# Nanobody changes at a mixed nonpolar and acidic site

The site on the Panacea domain-containing protein of *Kocuria palustris* posed a problem of mixed chemistry. Its leucine, methionine and proline side chains lay among acidic residues, so a binder had to cover nonpolar surface while leaving carboxylates solvated or paired. All structures and effects on binding described here were computed predictions, and none was measured.

Target sequence: MSTPESRSVLDVATYILERAEAPMTQRKLHQLCYLAHAWHLAITSRPLFHEPIMAGPDGVWIPALDEALED

Starting nanobody: EVQLLESGGGLVQPGGSLRLSCAASGRTRGIYGVGWFRQAPGKGREFVATIVSLGSRTYYGDSVKGRFTISRDNSKNTAYLQMNSLRAEDTAVYYCAASLDVSFRPEPAGLYDYWGQGTQVTVSS

Backbone model:
Amino acid sequence: MSTPESRSVLDVATYILERAEAPMTQRKLHQLCYLAHAWHLAITSRPLFHEPIMAGPDGVWIPALDEALED
Amino acid sequence: EVQLLESGGGLVQPGGSLRLSCAASGRTRGIYGVGWFRQAPGKGREFVATIVSLGSRTYYGDSVKGRFTISRDNSKNTAYLQMNSLRAEDTAVYYCAASLDVSFRPEPAGLYDYWGQGTQVTVSS
Repeated sequence: MSTPESRSVLDVATYILERAEAPMTQRKLHQLCYLAHAWHLAITSRPLFHEPIMAGPDGVWIPALDEALED
Repeated sequence: EVQLLESGGGLVQPGGSLRLSCAASGRTRGIYGVGWFRQAPGKGREFVATIVSLGSRTYYGDSVKGRFTISRDNSKNTAYLQMNSLRAEDTAVYYCAASLDVSFRPEPAGLYDYWGQGTQVTVSS
């Protein structure tokens, strides 16, 4: 990760994709970004990224990531 | 369902240029990547270029780097392949392809769920 105060969810998504062995659905990418954020928060007591995470009937989704993937 | 329609192919002299277009229609929301593959007679399908949504990243096959440029216009659901400094070995049928799944390695043809019917590019003196 680059600077400690300027993480974005897009950086997190890119990191996850660089490590993935196979393609994944966009929904799975949202879920993995959320899990990375939650784990980081649990360990460090600080958010991994600051873009909003929304909860809905189909689970969590991240509007900033959604916009970047639908672009 | 997504339909892809290529256009812009044709006959061109060595050193010339062509611009291919790939227009997407149907349920185009959720398309992550749009790319081009080509197939010359008697050869396998070769990766040419892809542009993906995340970070607007572009990828090029080694044989076309520096000569071809991929771009897109999301307002028109269209991707473009600008082909410059064309050579005889660029002669092939060029196929547009689109992926729904995300990947950092977009070169394999198996990533792509939708394919156009192809447009012929012929480079001949």

Numbering is sequential along each chain rather than by an antibody scheme, and residues belong to the nanobody unless marked as the target's. Each mutant was made from, and compared with, the best design so far, called the baseline.

## CDR1 and CDR2 contacts

The mutant combining G30D, S53R and S103I was predicted to bind more weakly than the starting design. Originally, the G30 backbone hydrogen-bonded to target Q26, S53 bonded to the backbone of target L69, and S103 rested against target P23. Larger side chains may have crowded these spots, but the mutant could not be placed reliably, and no change could be blamed individually.

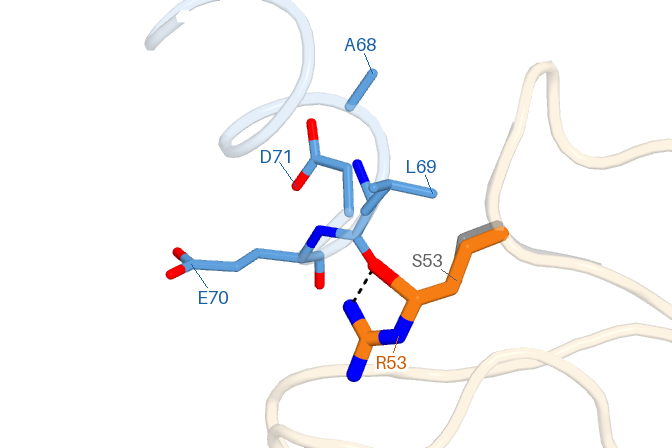
S53R is shown with the old side chain in gray, the new one in orange, and target A68, L69, E70 and D71 in blue. These views use one predicted model apiece and draw its polar contacts as dashes; the description keeps to bonds found in a majority of the models.

Predicted affinity also decreased with Y32K, L54A and R57Q. Y32 had lain against target L69 and L54 against target A13, while R57 grazed target T14. Loss of nonpolar surface was a plausible cause, although the new geometry was uncertain.

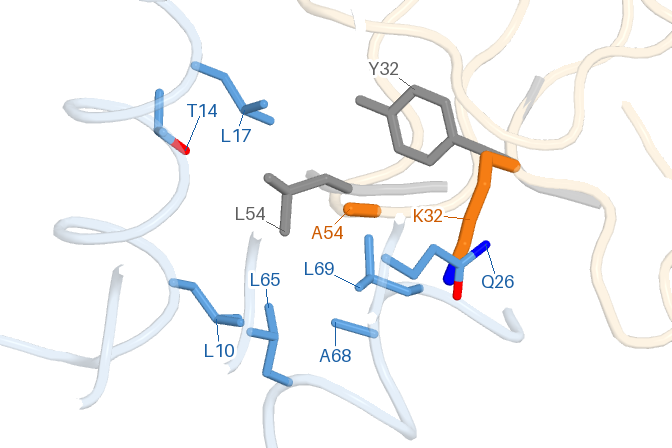
L54A and Y32K are overlaid on the earlier pose, near target L10, T14, L17, Q26 and L69.

## CDR3 and the acidic borders

F104Y left predicted affinity essentially unchanged and was not kept. Both rings rested on target L17 and E18, and the added hydroxyl found no hydrogen-bonding partner on the target.

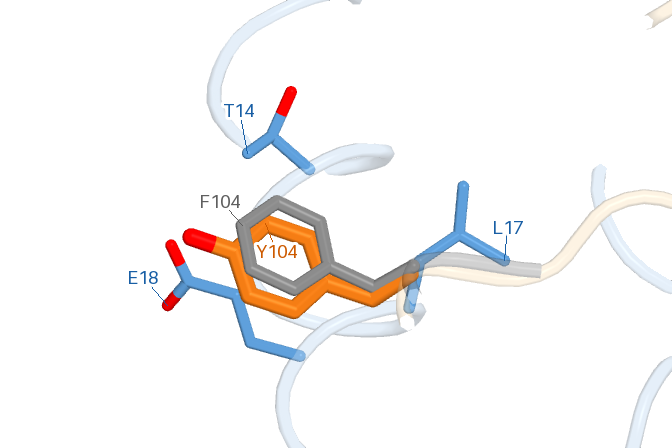
F104Y is shown beside target T14, L17 and E18.

The R29L mutant was less likely to bind, by the model. R29 had only brushed target E70, and the leucine's position was unresolved. Contacts explained little, but removing a positive charge may have reduced longer-range attraction to this acidic surface.

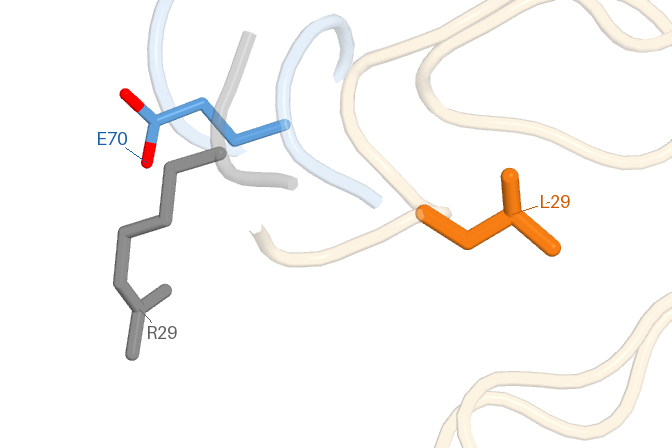
R29L is overlaid on the earlier pose, near target E70.

With P106L, predicted affinity increased, and this mutant became the baseline. Neither proline nor leucine touched the target consistently. Elsewhere, however, R57 gained a salt bridge to target E18, and V102 extended its packing to target Q26 and L69. Releasing proline's backbone constraint may have let CDR3 settle differently.

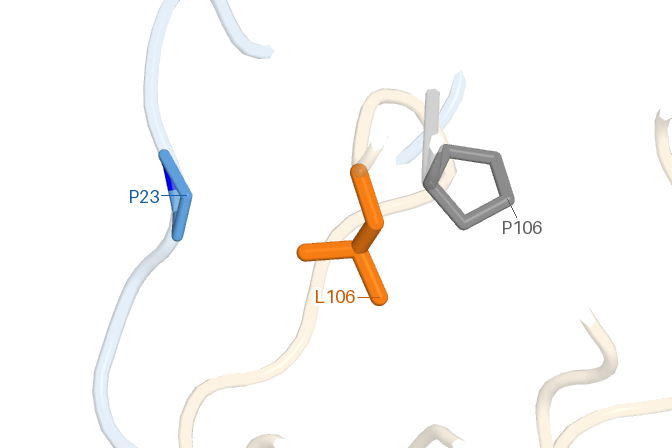
P106L is shown with target P23.

On this new baseline, F104Y was predicted to bind more weakly. Tyrosine hydrogen-bonded to target E18 but gave up phenylalanine's contact with target T14. Although L54 reached target L10, the R57 salt bridge disappeared and V102 left target L69. The hydroxyl may have competed with R57 for the same carboxylate, which would explain why it cost nothing before that bridge existed.

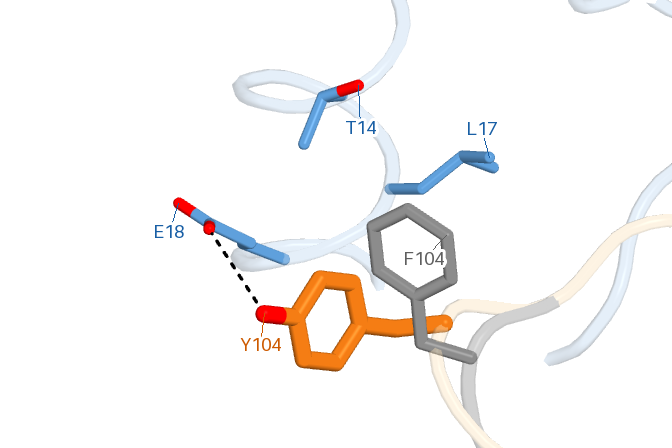
F104Y is drawn against target T14, L17 and E18.

Together, Y32L, V102N and L106W sharply decreased predicted affinity. V102 had sat among target L17, M24, Q26, L29 and L69, its backbone bonded to that of target M24. A polar amide would probably be costly to bury in this largely nonpolar pocket. However, the Y32 ring was also lost and bulk was added at 106, and no dependable structure emerged to distinguish these effects.

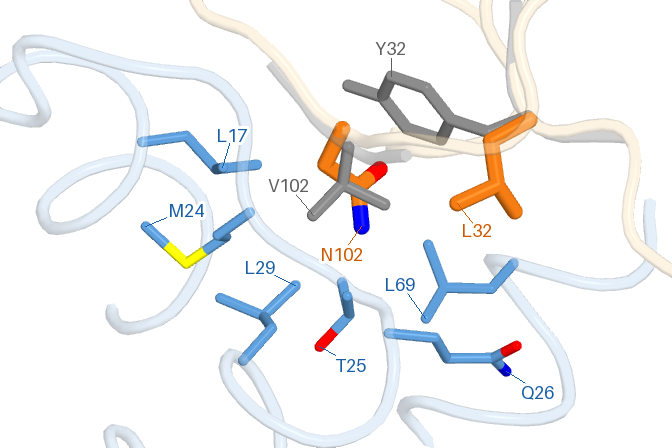
V102N and Y32L are shown among target L17, M24, T25, Q26, L29 and L69.

The S53A, F104L and R105K mutant was about as likely to bind as the baseline, by the model, and was not adopted. Alanine stayed against target L69 and D71 without serine's hydrogen bonds to their backbones. Leucine covered target T14, L17 and E18 as phenylalanine had, and lysine lost only arginine's marginal contacts. L54 also left target A13, and the R57 salt bridge broke. These losses were either inexpensive or offset within the combination.

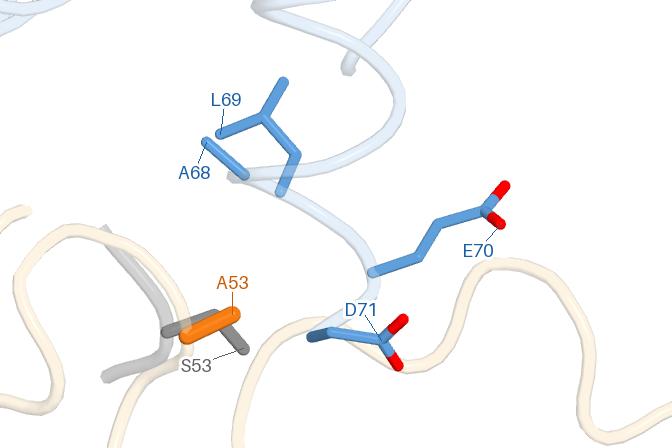
S53A is shown beside target A68, L69, E70 and D71.

F104W decreased predicted affinity. The phenyl ring's fit against target T14, L17 and E18 gave way to an uncertain complex. Alongside the tyrosine and leucine mutants, this suggested a surface suited to nonpolar side chains no larger than phenylalanine.

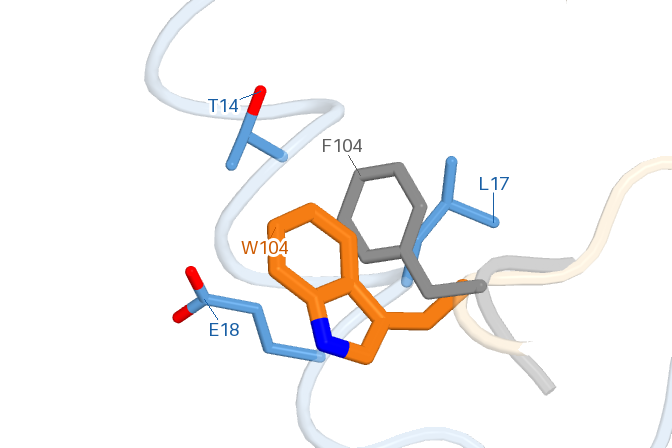
F104W is shown near target T14, L17 and E18.

## Polar contacts of CDR2 and CDR1

The R57Q mutant was predicted to bind far more weakly. Neutral glutamine could not reproduce arginine's salt bridge to target E18, and the nanobody no longer had a well-defined position on the target.

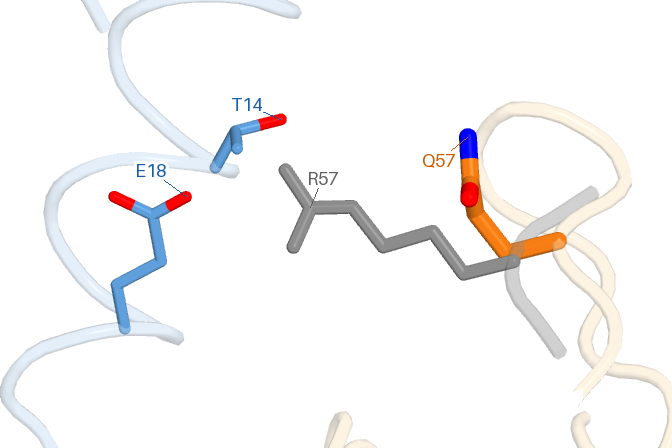
R57Q is shown with target T14 and E18.

R57D likewise caused a large decrease in predicted affinity. It put a negative charge where arginine had paired with target E18, and the complex was again unresolved. Because the neutral replacement also fared badly, losing arginine probably mattered regardless of repulsion. The earlier triple mutant had tolerated a broken bridge while retaining R57, so the positive charge may have helped even without direct pairing.

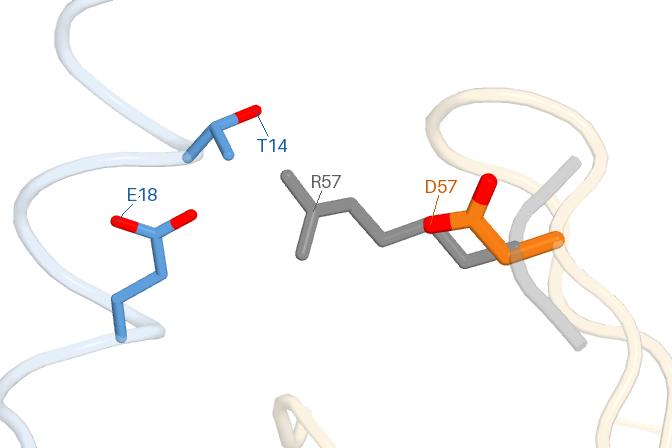
R57D is drawn near target T14 and E18.

Combining S53P, L100F and S103P made binding much less likely, by the model. S53 had bonded to the backbones of target L69 and D71, L100 had skimmed target Q26, and S103 had met target P23. The prolines may have distorted CDR2 and CDR3, or phenylalanine may have been too bulky, but no trustworthy placement was obtained.

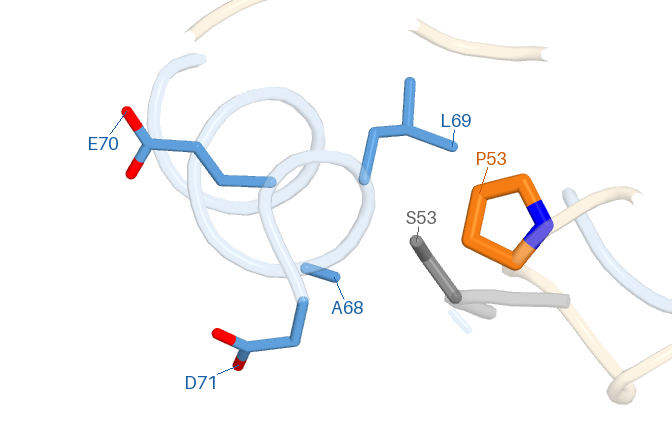
S53P is shown beside target A68, L69, E70 and D71.

Predicted affinity fell steeply with G30A alone. The glycine backbone had hydrogen-bonded to target Q26, whereas the mutant's contacts could not be established. Alanine can make the same backbone bond, so the loop probably needed either glycine's small size or its unusual backbone angles.

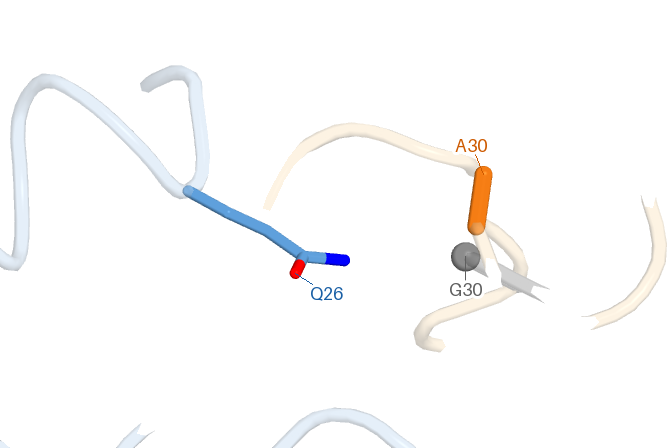
G30A is shown with target Q26.

## CDR3 along the target's P23–Q26 segment

The mutant carrying Y32L, L100F and L106I was predicted to bind much more weakly. It replaced the ring lying on target L69, enlarged a residue at the edge of target Q26, and altered one with no persistent contact. Its binding geometry was unclear. Y32L and L100F had each appeared in another strongly disfavored mutant, but neither was tested alone.

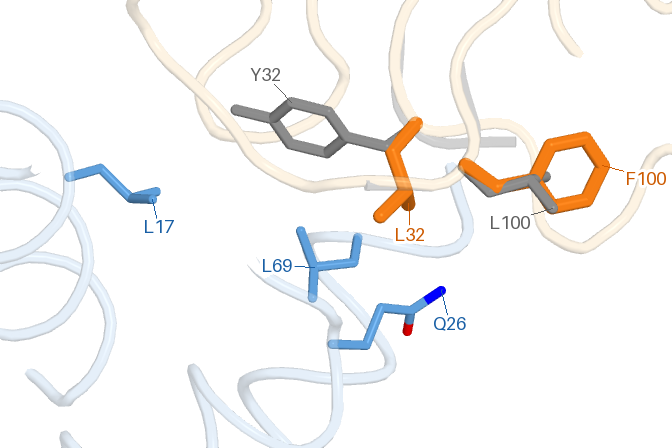
Y32L and L100F are shown near target L17, Q26 and L69.

The mutant carrying D101L, P108G and L111D was predicted to bind more tightly and became the baseline. D101 had contacted target P23 and M24, whereas leucine lay against target P23 and T25. Position 108 remained without a stable contact, and D111 only grazed target P23, where L111 had packed. L106 now met that proline, and the L100 backbone regained a hydrogen bond to target Q26. Leucine at 101 may have suited this uncharged loop better than a carboxylate did, although its contribution was not isolated.

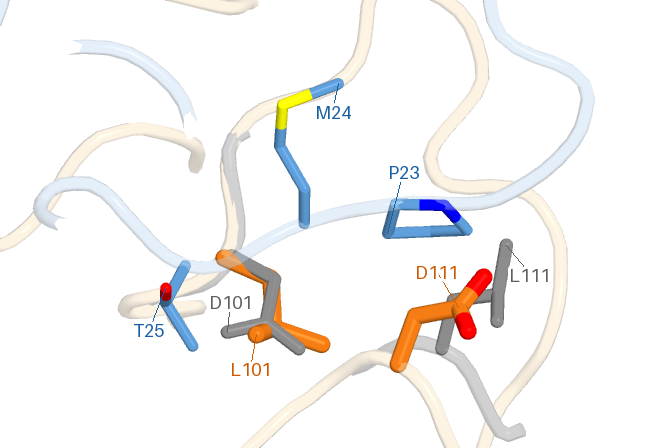
D101L and L111D are shown with target P23, M24 and T25.

L100T greatly increased predicted affinity and was carried forward. Threonine made no lasting target contact, and the backbone bond from position 100 to target Q26 was lost. The gains appeared in CDR1: Y32 packed against target Q26 and hydrogen-bonded to target E70, while the G30 backbone switched from target Q26 to E70. The smaller side chain may have made room for that loop to reposition.

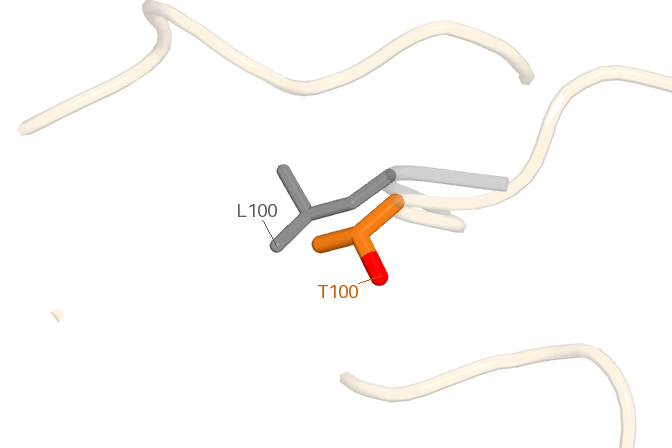
L100T is shown with no target residue close enough to be drawn.

## Contacts around the target's C-terminal end

With S53E, S103L and L106P, binding became far less likely, by the model. Glutamate touched target L69 and D71 but lacked serine's hydrogen bond to the target backbone, and it brought negative charge to an acidic region. L103 scarcely reached target P23, and P106 lost leucine's contact there. The R57 salt bridge, the N74 bond to the backbone of target D71 and the F104 contact with target T14 also vanished. New packing of L54 on target L69 and V102 on target L29 apparently did not compensate.

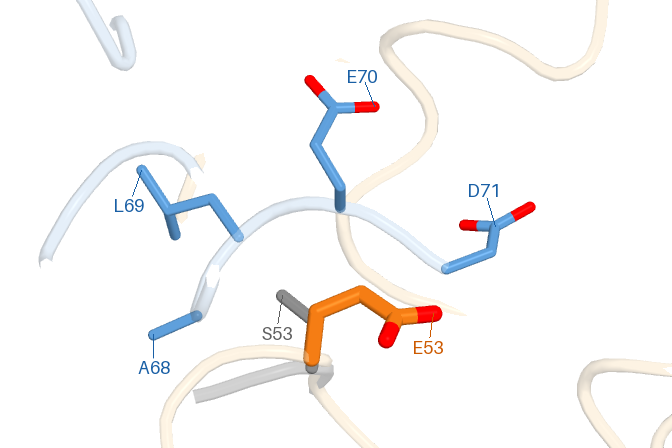
S53E is shown beside target A68, L69, E70 and D71.

Y32D lowered predicted affinity. The short aspartate hardly reached target Q26 and L69 and lost tyrosine's hydrogen bond to target E70. The G30 backbone returned to target Q26. Framework residues R72 and N74 traded their bonds to the backbone of target D71 for a salt bridge and a packing contact, respectively, with that residue.

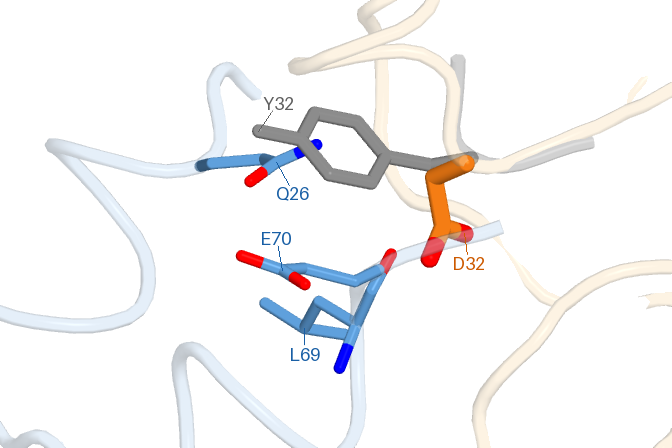
Y32D is shown with target Q26, L69 and E70.

The Y32Q mutant was also predicted to bind more weakly. Glutamine preserved packing against target Q26 and L69 but bonded to the backbone of target L69 instead of to target E70. G30 again reverted to target Q26, and R29 lost its salt bridge to target D66 and its packing on target E70, although D111 gained contact with target P23. Both replacements suggested that tyrosine's ring and hydroxyl together helped hold CDR1 against target E70.

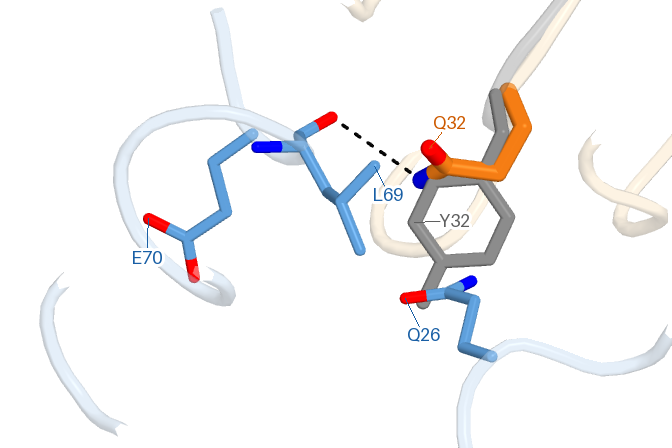
Y32Q is drawn against target Q26, L69 and E70.

## The interface as a whole

The best design carried L100T, D101L, P106L, P108G and L111D, all in CDR3. It was predicted to bind far more tightly than the starting nanobody, and its interface was modelled with confidence.

Final nanobody: EVQLLESGGGLVQPGGSLRLSCAASGRTRGIYGVGWFRQAPGKGREFVATIVSLGSRTYYGDSVKGRFTISRDNSKNTAYLQMNSLRAEDTAVYYCAASTLVSFRLEGAGDYDYWGQGTQVTVSS

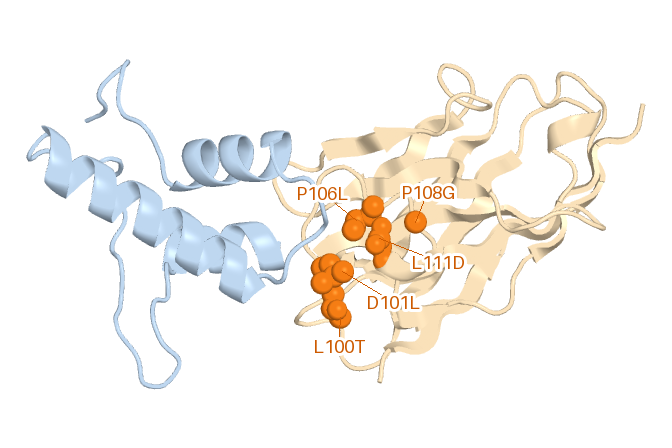
The final complex is shown with the target in pale blue, the nanobody in pale orange, and side chains that differ from the start as orange spheres.

The predictions favored a nonpolar center. This comprised valine at 102 against target L17, Q26 and L69, a moderately sized hydrophobic residue at 104 against target T14, L17 and E18, and leucines at 101 and 106 joining S103 around target P23. Threonine was preferred to leucine at 100, apparently through its effect on CDR1.

Around that center, they favored partners for the acidic residues: arginine at 57 for target E18, arginine at 29 for target D66 and E70, and glycine at 30 and tyrosine at 32 for hydrogen bonds to target E70. A small residue at 53 appeared to suit target L69.

They disfavored removing either arginine, replacing G30 or Y32, and enlarging F104. On the less specific evidence of combined changes, they also disfavored a polar residue at 102, phenylalanine at 100, charge at 53, and proline at 53 or 103.